Interviewer: What is the target, and where is its site?

Designer: It is a RING-type E3 ubiquitin transferase from Oikopleura dioica, possibly just one domain. The site is a mostly helical surface, met by the first and third helices of a 93-residue minibinder. Structures and outcomes alike are computed predictions, with nothing measured in a laboratory.

Interviewer: The target's sequence is: MPNIFDQLHKEGKQLFEAKKYHQARQSFSEALLLSPDDPSMFCCGKILCSMNQANMGQALSDAEEFVGLCPNDFNAHHYLGLVHMSLDNHEDALNALATANRLKLAQDKSYAEFPSEDDDVFV

The starting binder, our reference until something scores above it, is: MSEEEKKKEDERLYEEILEAIESAEFMLEEIEEEDGEEDEDSEEFRRMLKEAKRNLPKDPRATLERVKELAKLLAKFSAKHFARKLSRMSDRR

Co-folded model of the target and the binder:
């Protein structure tokens, strides 16, 4: 039998594909309340629901939650930055997007040991 | 209203837009690594990002609006590939 996280993920995915974004987001939120070992997939699901509803205020709250739970995840800062850009919060968008890109570059084998300094990124 | 303020805003927008385009390119790279293969939507999105990057120095304000539209498309594209990624259950983080 699939565990509760597999069930909530599958339910959320099916609802998402049916464009029932409110219900899908509820399923992903329920999974997060149960403290999964890897919250990133459910956080991502919530944000994608909110963005597909064009509810950018909700998307911002969801993206802030993702950053809080997964502060070193490229995806968290990526979505936070795009949401801020959509809301015309330009300083916050730049900060989040730059953070996302720094984290991704640190993961890349070309930069695995030492992330780029700020002066090498358009300052 | 002042031209000086508009030029400073354009410089800040240039930086923001460039970071947004680079972030989208990283997202596409991540999706392609997980899926192991490009699809037509991914390739079309790459073309739109390249065009935005090419136009950025010419007209940062027009490019900002274009990138906002691309961000909405990226969210829809990411949702499709997010669903595929989760069904494989092969990713740890």

What comes of aspartate in place of Ser87, a third-helix residue that grazes the target's Lys13?

Designer: It scores below the reference. Aspartate rests against that lysine, but binder Ala75 loses target Met51, so the local gain may cost fit elsewhere.

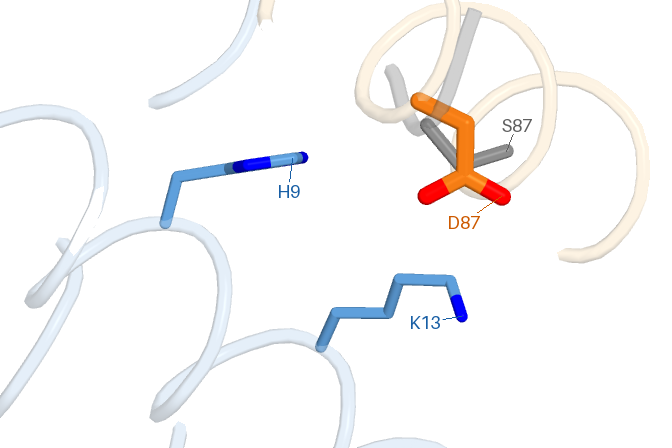
Aspartate (orange) in place of Ser87 (gray), with the target's His9 and Lys13 (blue). These views use one predicted model apiece and draw its polar contacts as dashes; the text goes by what most predictions agree on, which may be fewer bonds.

Interviewer: In the first helix, Phe26 lies against target Phe74, Asn101, Lys104 and Leu105. What about leucine in its place?

Designer: The modelled interface deteriorates sharply, and no reliable pose emerges. This patch probably needs the broad aromatic ring.

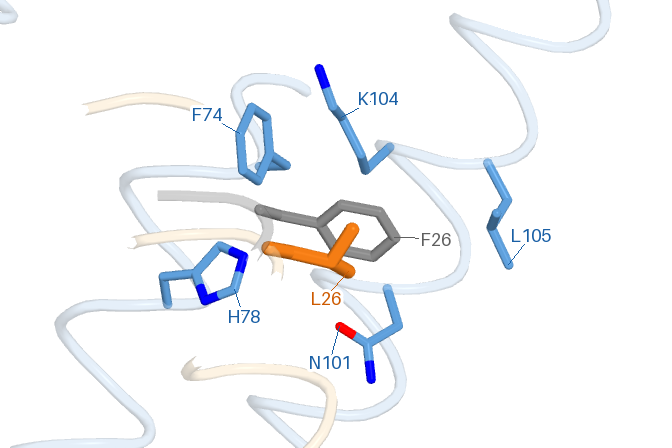
Leucine in place of Phe26, with target Phe74, Asn101, Lys104 and Leu105.

Interviewer: And isoleucine in place of Phe82, which reaches from the third helix to target Phe28, Met41, Cys44, Gly45 and Leu48?

Designer: That is expected to hurt. Isoleucine only brushes target His9, and binder Ala75 loses target Met51. A short, branched chain seems unable to fill the pocket.

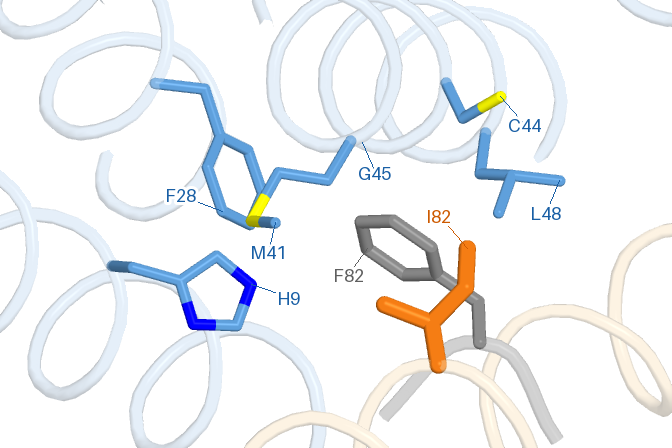
Isoleucine in place of Phe82, with target His9, Phe28, Met41 and Leu48.

Interviewer: Glu30, in the first helix, lightly touches target Phe74, Asn75 and Lys104. How does lysine fare in its place?

Designer: It scores far below the reference, with no dependable placement. Repulsion from the target's Lys104 is a plausible cause.

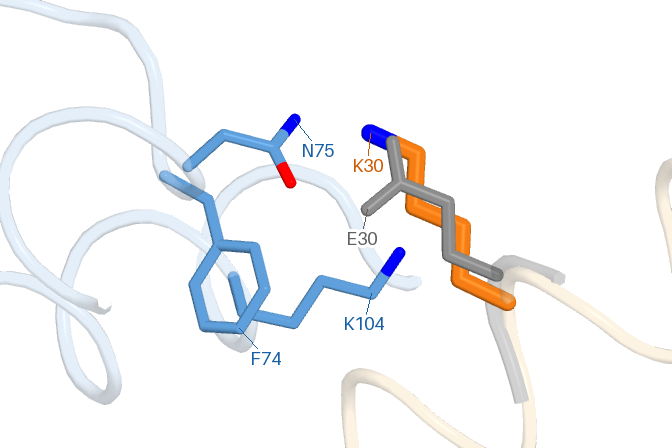
Lysine in place of Glu30, overlaid on the earlier pose, with target Phe74, Asn75 and Lys104.

Interviewer: What about valine in place of Ala79, where the third helix meets target Phe16?

Designer: The modelled interaction gets weaker. Valine meets target Lys13 instead, suggesting that the extra bulk shifts the helix.

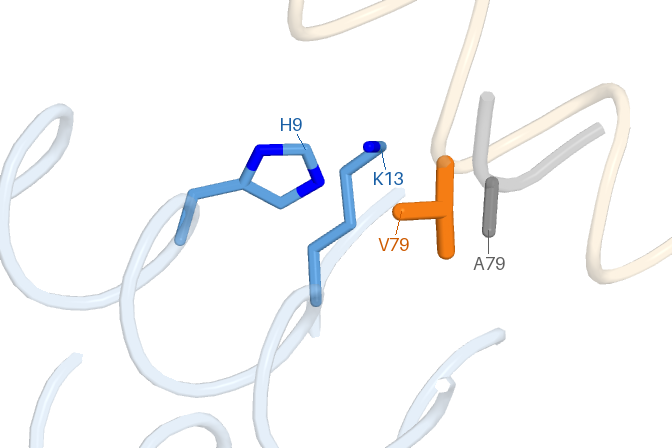
Valine in place of Ala79, the old binder overlaid on the new pose, with target His9 and Lys13.

Interviewer: First-helix Glu16 rests on target Met85, His90, Ala93 and Leu94, hydrogen-bonding to the histidine. Suppose aspartate sits in its place?

Designer: That is expected to hurt badly, and the pose becomes uncertain. The shorter chain may hold its charge too close to a largely nonpolar patch.

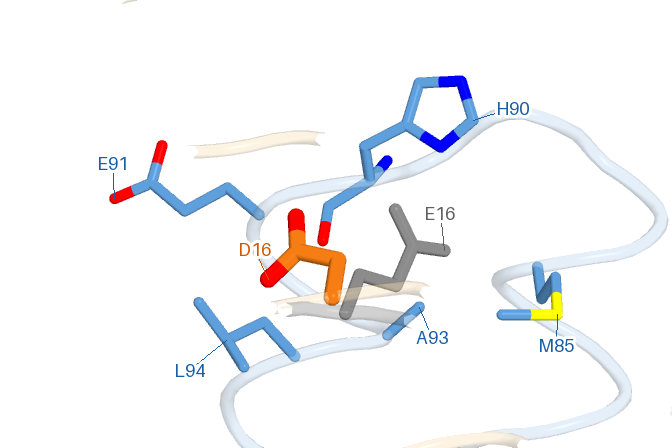
Aspartate in place of Glu16, overlaid on the earlier pose, with target Met85, His90 and Leu94.

Interviewer: And histidine in place of Leu86, a third-helix contact with target His9?

Designer: It scores below the reference. Histidine keeps that contact and adds a hydrogen bond to it, so the contacts don't explain the drop.

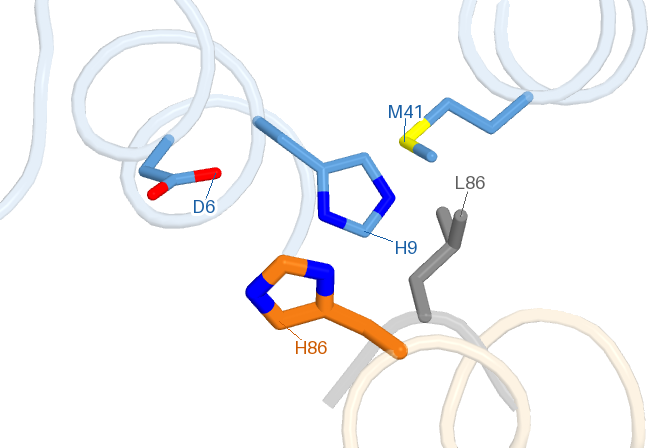
Histidine in place of Leu86, with target Asp6, His9 and Met41.

Interviewer: First-helix Glu19 lies along target Leu94, Leu97 and Ala98, with backbone and side-chain hydrogen bonds to target Asn101. What does arginine do in its place?

Designer: The modelled interaction gets much weaker, leaving no trustworthy pose. Arginine's size or positive charge may be hard to accommodate.

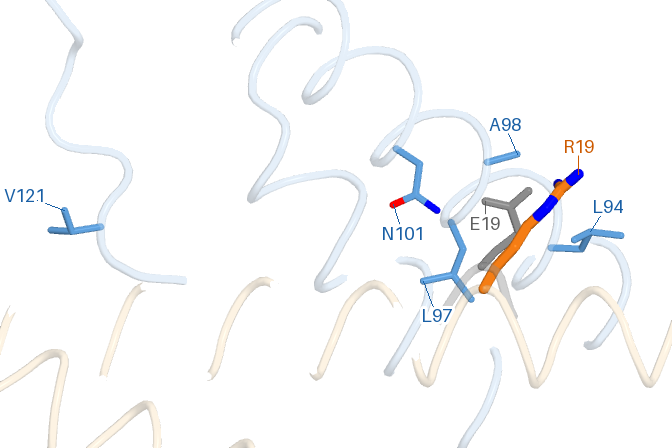
Arginine in place of Glu19, with target Leu94, Leu97, Ala98 and Asn101.

Interviewer: How about arginine in place of Leu64, which touches target Met85 and His90 from the third helix?

Designer: It scores about level, so the reference stays. Arginine hydrogen-bonds to target His90. Binder Leu70 and Ala71 take over from Val67 against target Met85, while binder Ser23 gains target Phe74 and binder Ala75 loses target Met51. These shifts may cancel.

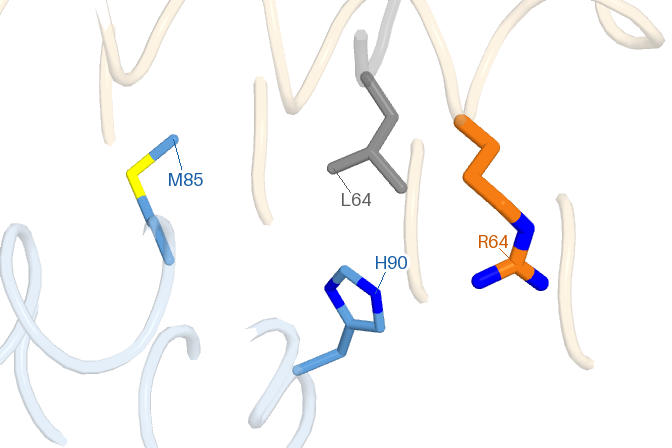
Arginine in place of Leu64, with target Met85 and His90.

Interviewer: What of serine in place of Phe26, the ring against target Phe74, Asn101, Lys104 and Leu105?

Designer: This trial scores far below the reference, without a settled pose. As with leucine, losing the ring's wide surface is the likely reason.

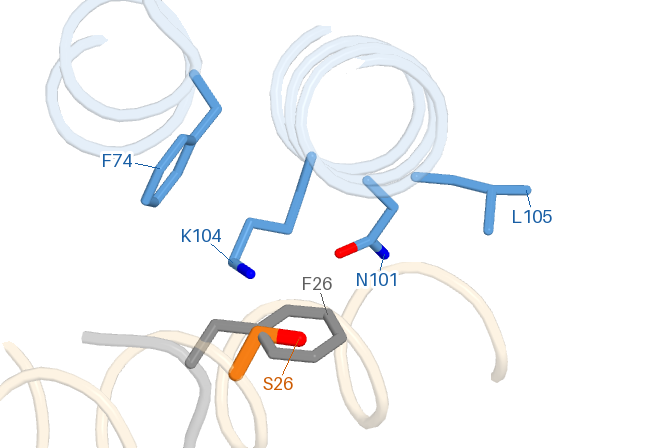
Serine in place of Phe26, with target Phe74, Asn101, Lys104 and Leu105.

Interviewer: And lysine in place of Glu16, on the patch around target Met85 and His90?

Designer: The modelled interface deteriorates greatly. Lysine hydrogen-bonds to target Asn95 instead, and the first helix rearranges its contacts, with binder Glu15 and Glu19 losing target Leu94. A long, positive chain apparently suits the patch poorly.

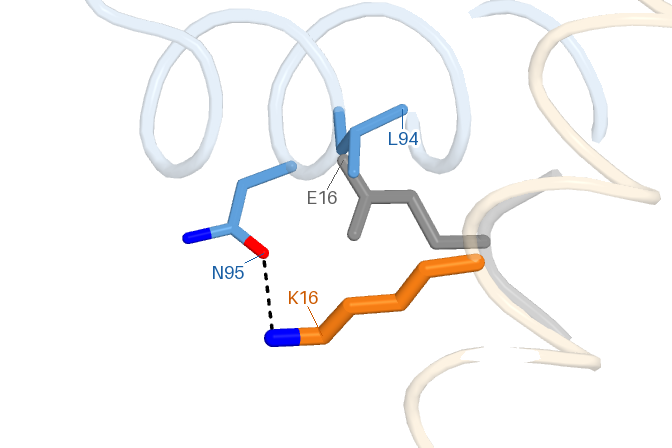
Lysine in place of Glu16, the old binder overlaid on the new pose, with target Leu94 and Asn95.

Interviewer: Third-helix Val67 sits against target Met85. What happens with leucine in its place?

Designer: It is expected to hurt severely, and the binder cannot be placed with confidence. There may be no room for the longer chain.

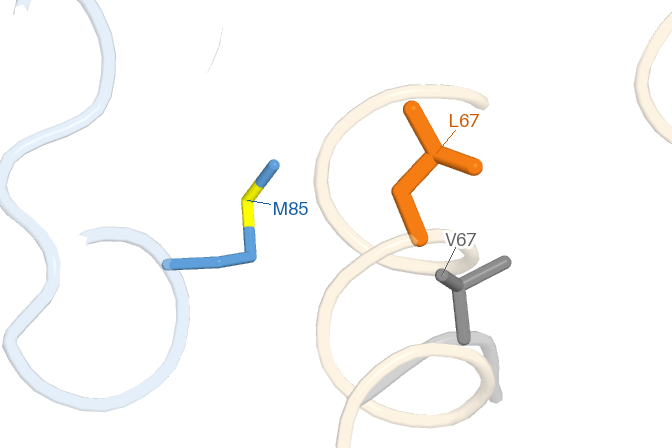
Leucine in place of Val67, with target Met85.

Interviewer: What about valine in place of Glu16, with its nonpolar contacts and hydrogen bond to target His90?

Designer: The modelled interface improves, and this becomes the reference. Valine nestles against target Met85, His90 and Leu94 without the hydrogen bond. Taken with aspartate and lysine, this suggests the patch prefers compact, uncharged packing.

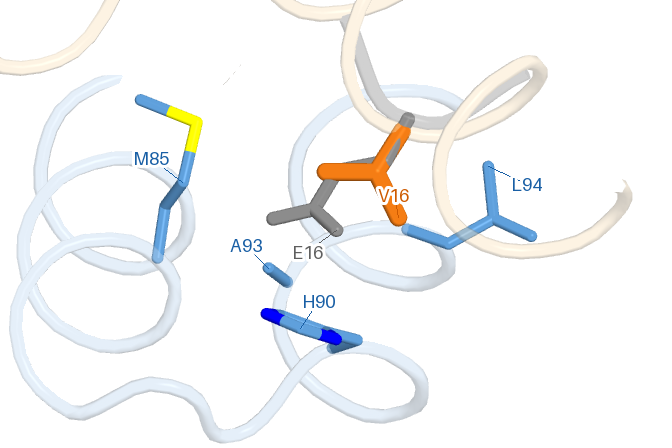
Valine in place of Glu16, with target Met85, His90, Ala93 and Leu94.

Interviewer: With Val16 carried forward, what about methionine in place of Phe82, in the pocket around target Phe28 and Leu48?

Designer: It scores far below the new reference. Methionine retains only target Met41 and Cys44, and binder Met89 loses target Met41. Like isoleucine, it seems a poor substitute for a flat ring.

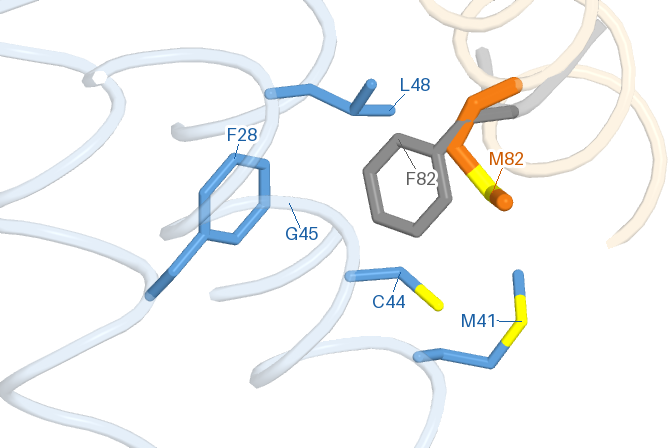
Methionine in place of Phe82, with target Phe28, Met41, Cys44, Gly45 and Leu48.

Interviewer: And alanine in place of Ser78, which meets target Leu48 from the third helix?

Designer: The modelled interaction is essentially unchanged, so serine stays. Alanine skims target Leu48 and Tyr79, while binder Phe82 gains target Phe16. The hydroxyl appears dispensable.

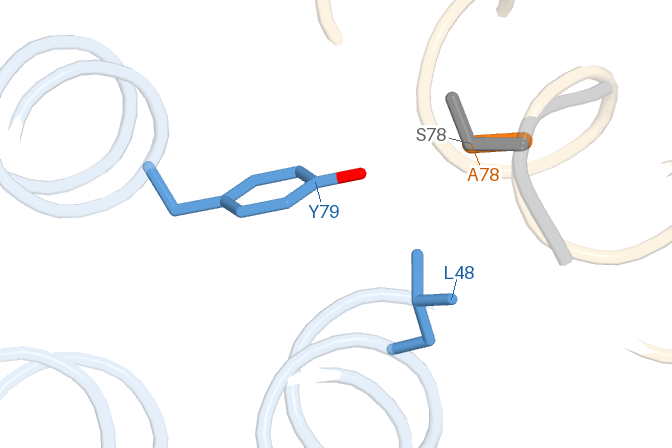
Alanine in place of Ser78, with target Leu48 and Tyr79.

Interviewer: Further along that helix, Lys85 leans on target Met41. How does tyrosine do in its place?

Designer: The modelled interaction gets weaker. Tyrosine touches the same methionine, so the contacts leave this unexplained.

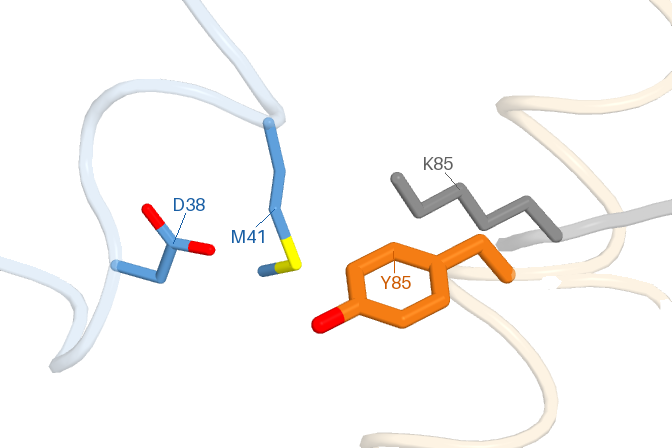
Tyrosine in place of Lys85, with target Asp38 and Met41.

Interviewer: What about alanine in place of Glu19, which contacts target Leu94, Leu97, Ala98 and Asn101?

Designer: It scores about the same and is not kept. Alanine preserves the contact with target Leu97 and the backbone bond to target Asn101, though binder Glu22 loses that asparagine. The acid seems optional, so arginine's trouble probably lies in what it adds.

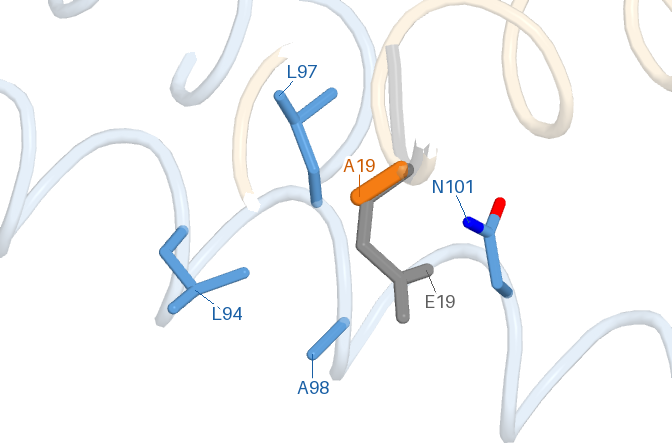
Alanine in place of Glu19, with target Leu94, Leu97, Ala98 and Asn101.

Interviewer: And valine in place of Ala75, a third-helix residue just within reach of target Leu48, Met51 and Asn52?

Designer: The modelled interaction gets stronger, and the change is kept. Valine settles against target Met51, probably filling nonpolar space that alanine leaves open.

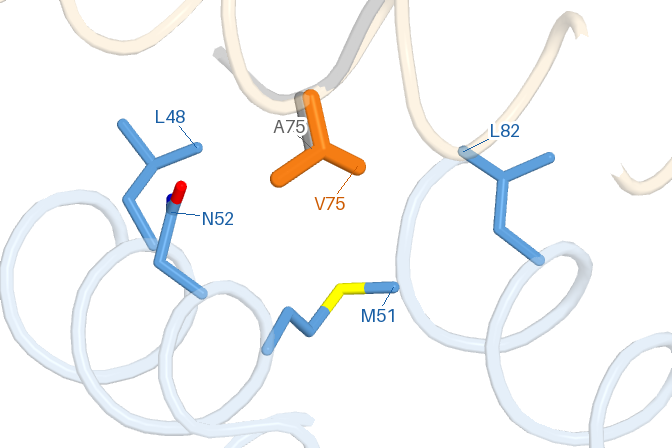
Valine in place of Ala75, with target Leu48, Met51, Asn52 and Leu82.

Interviewer: Which design is best overall?

Designer: The one with valine in place of both Glu16 and Ala75. It scores far above the start, with a confidently predicted interface, and reads: MSEEEKKKEDERLYEVILEAIESAEFMLEEIEEEDGEEDEDSEEFRRMLKEAKRNLPKDPRATLERVKELAKLLVKFSAKHFARKLSRMSDRR

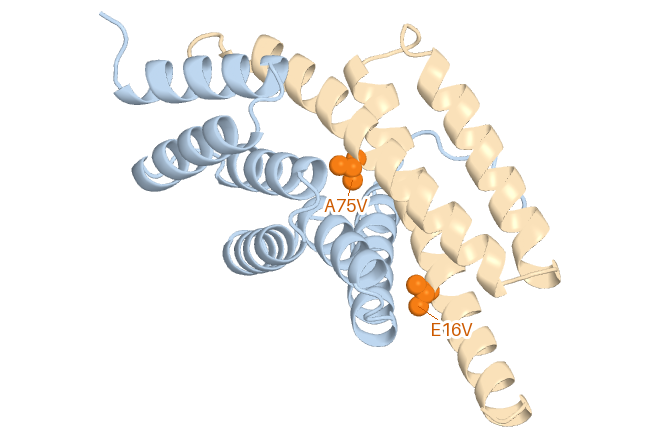
The final complex, with the target pale blue, the binder pale orange and its changed side chains, Val16 and Val75, as orange spheres.

Interviewer: So what does this target want from a binder?

Designer: The predictions favor an aromatic anchor on each contacting helix: binder Phe26 against target Phe74 and Leu105, and binder Phe82 among target Phe28, Met41 and Leu48. They also favor compact nonpolar residues at binder position 16, against target Met85, His90 and Leu94, and at 75, against target Met51.

Elsewhere on the binder, they favor keeping Val67 and Ala79 small, and retaining Glu30, which forms a salt bridge with target Lys104 in the final model. Positions 19 and 78 tolerate alanine, and 64 tolerates arginine. The changes to avoid, all expected to hurt, are removing either ring, putting positive residues at 16, 19 or 30, and using aspartate at 16 or 87, tyrosine at 85 or histidine at 86.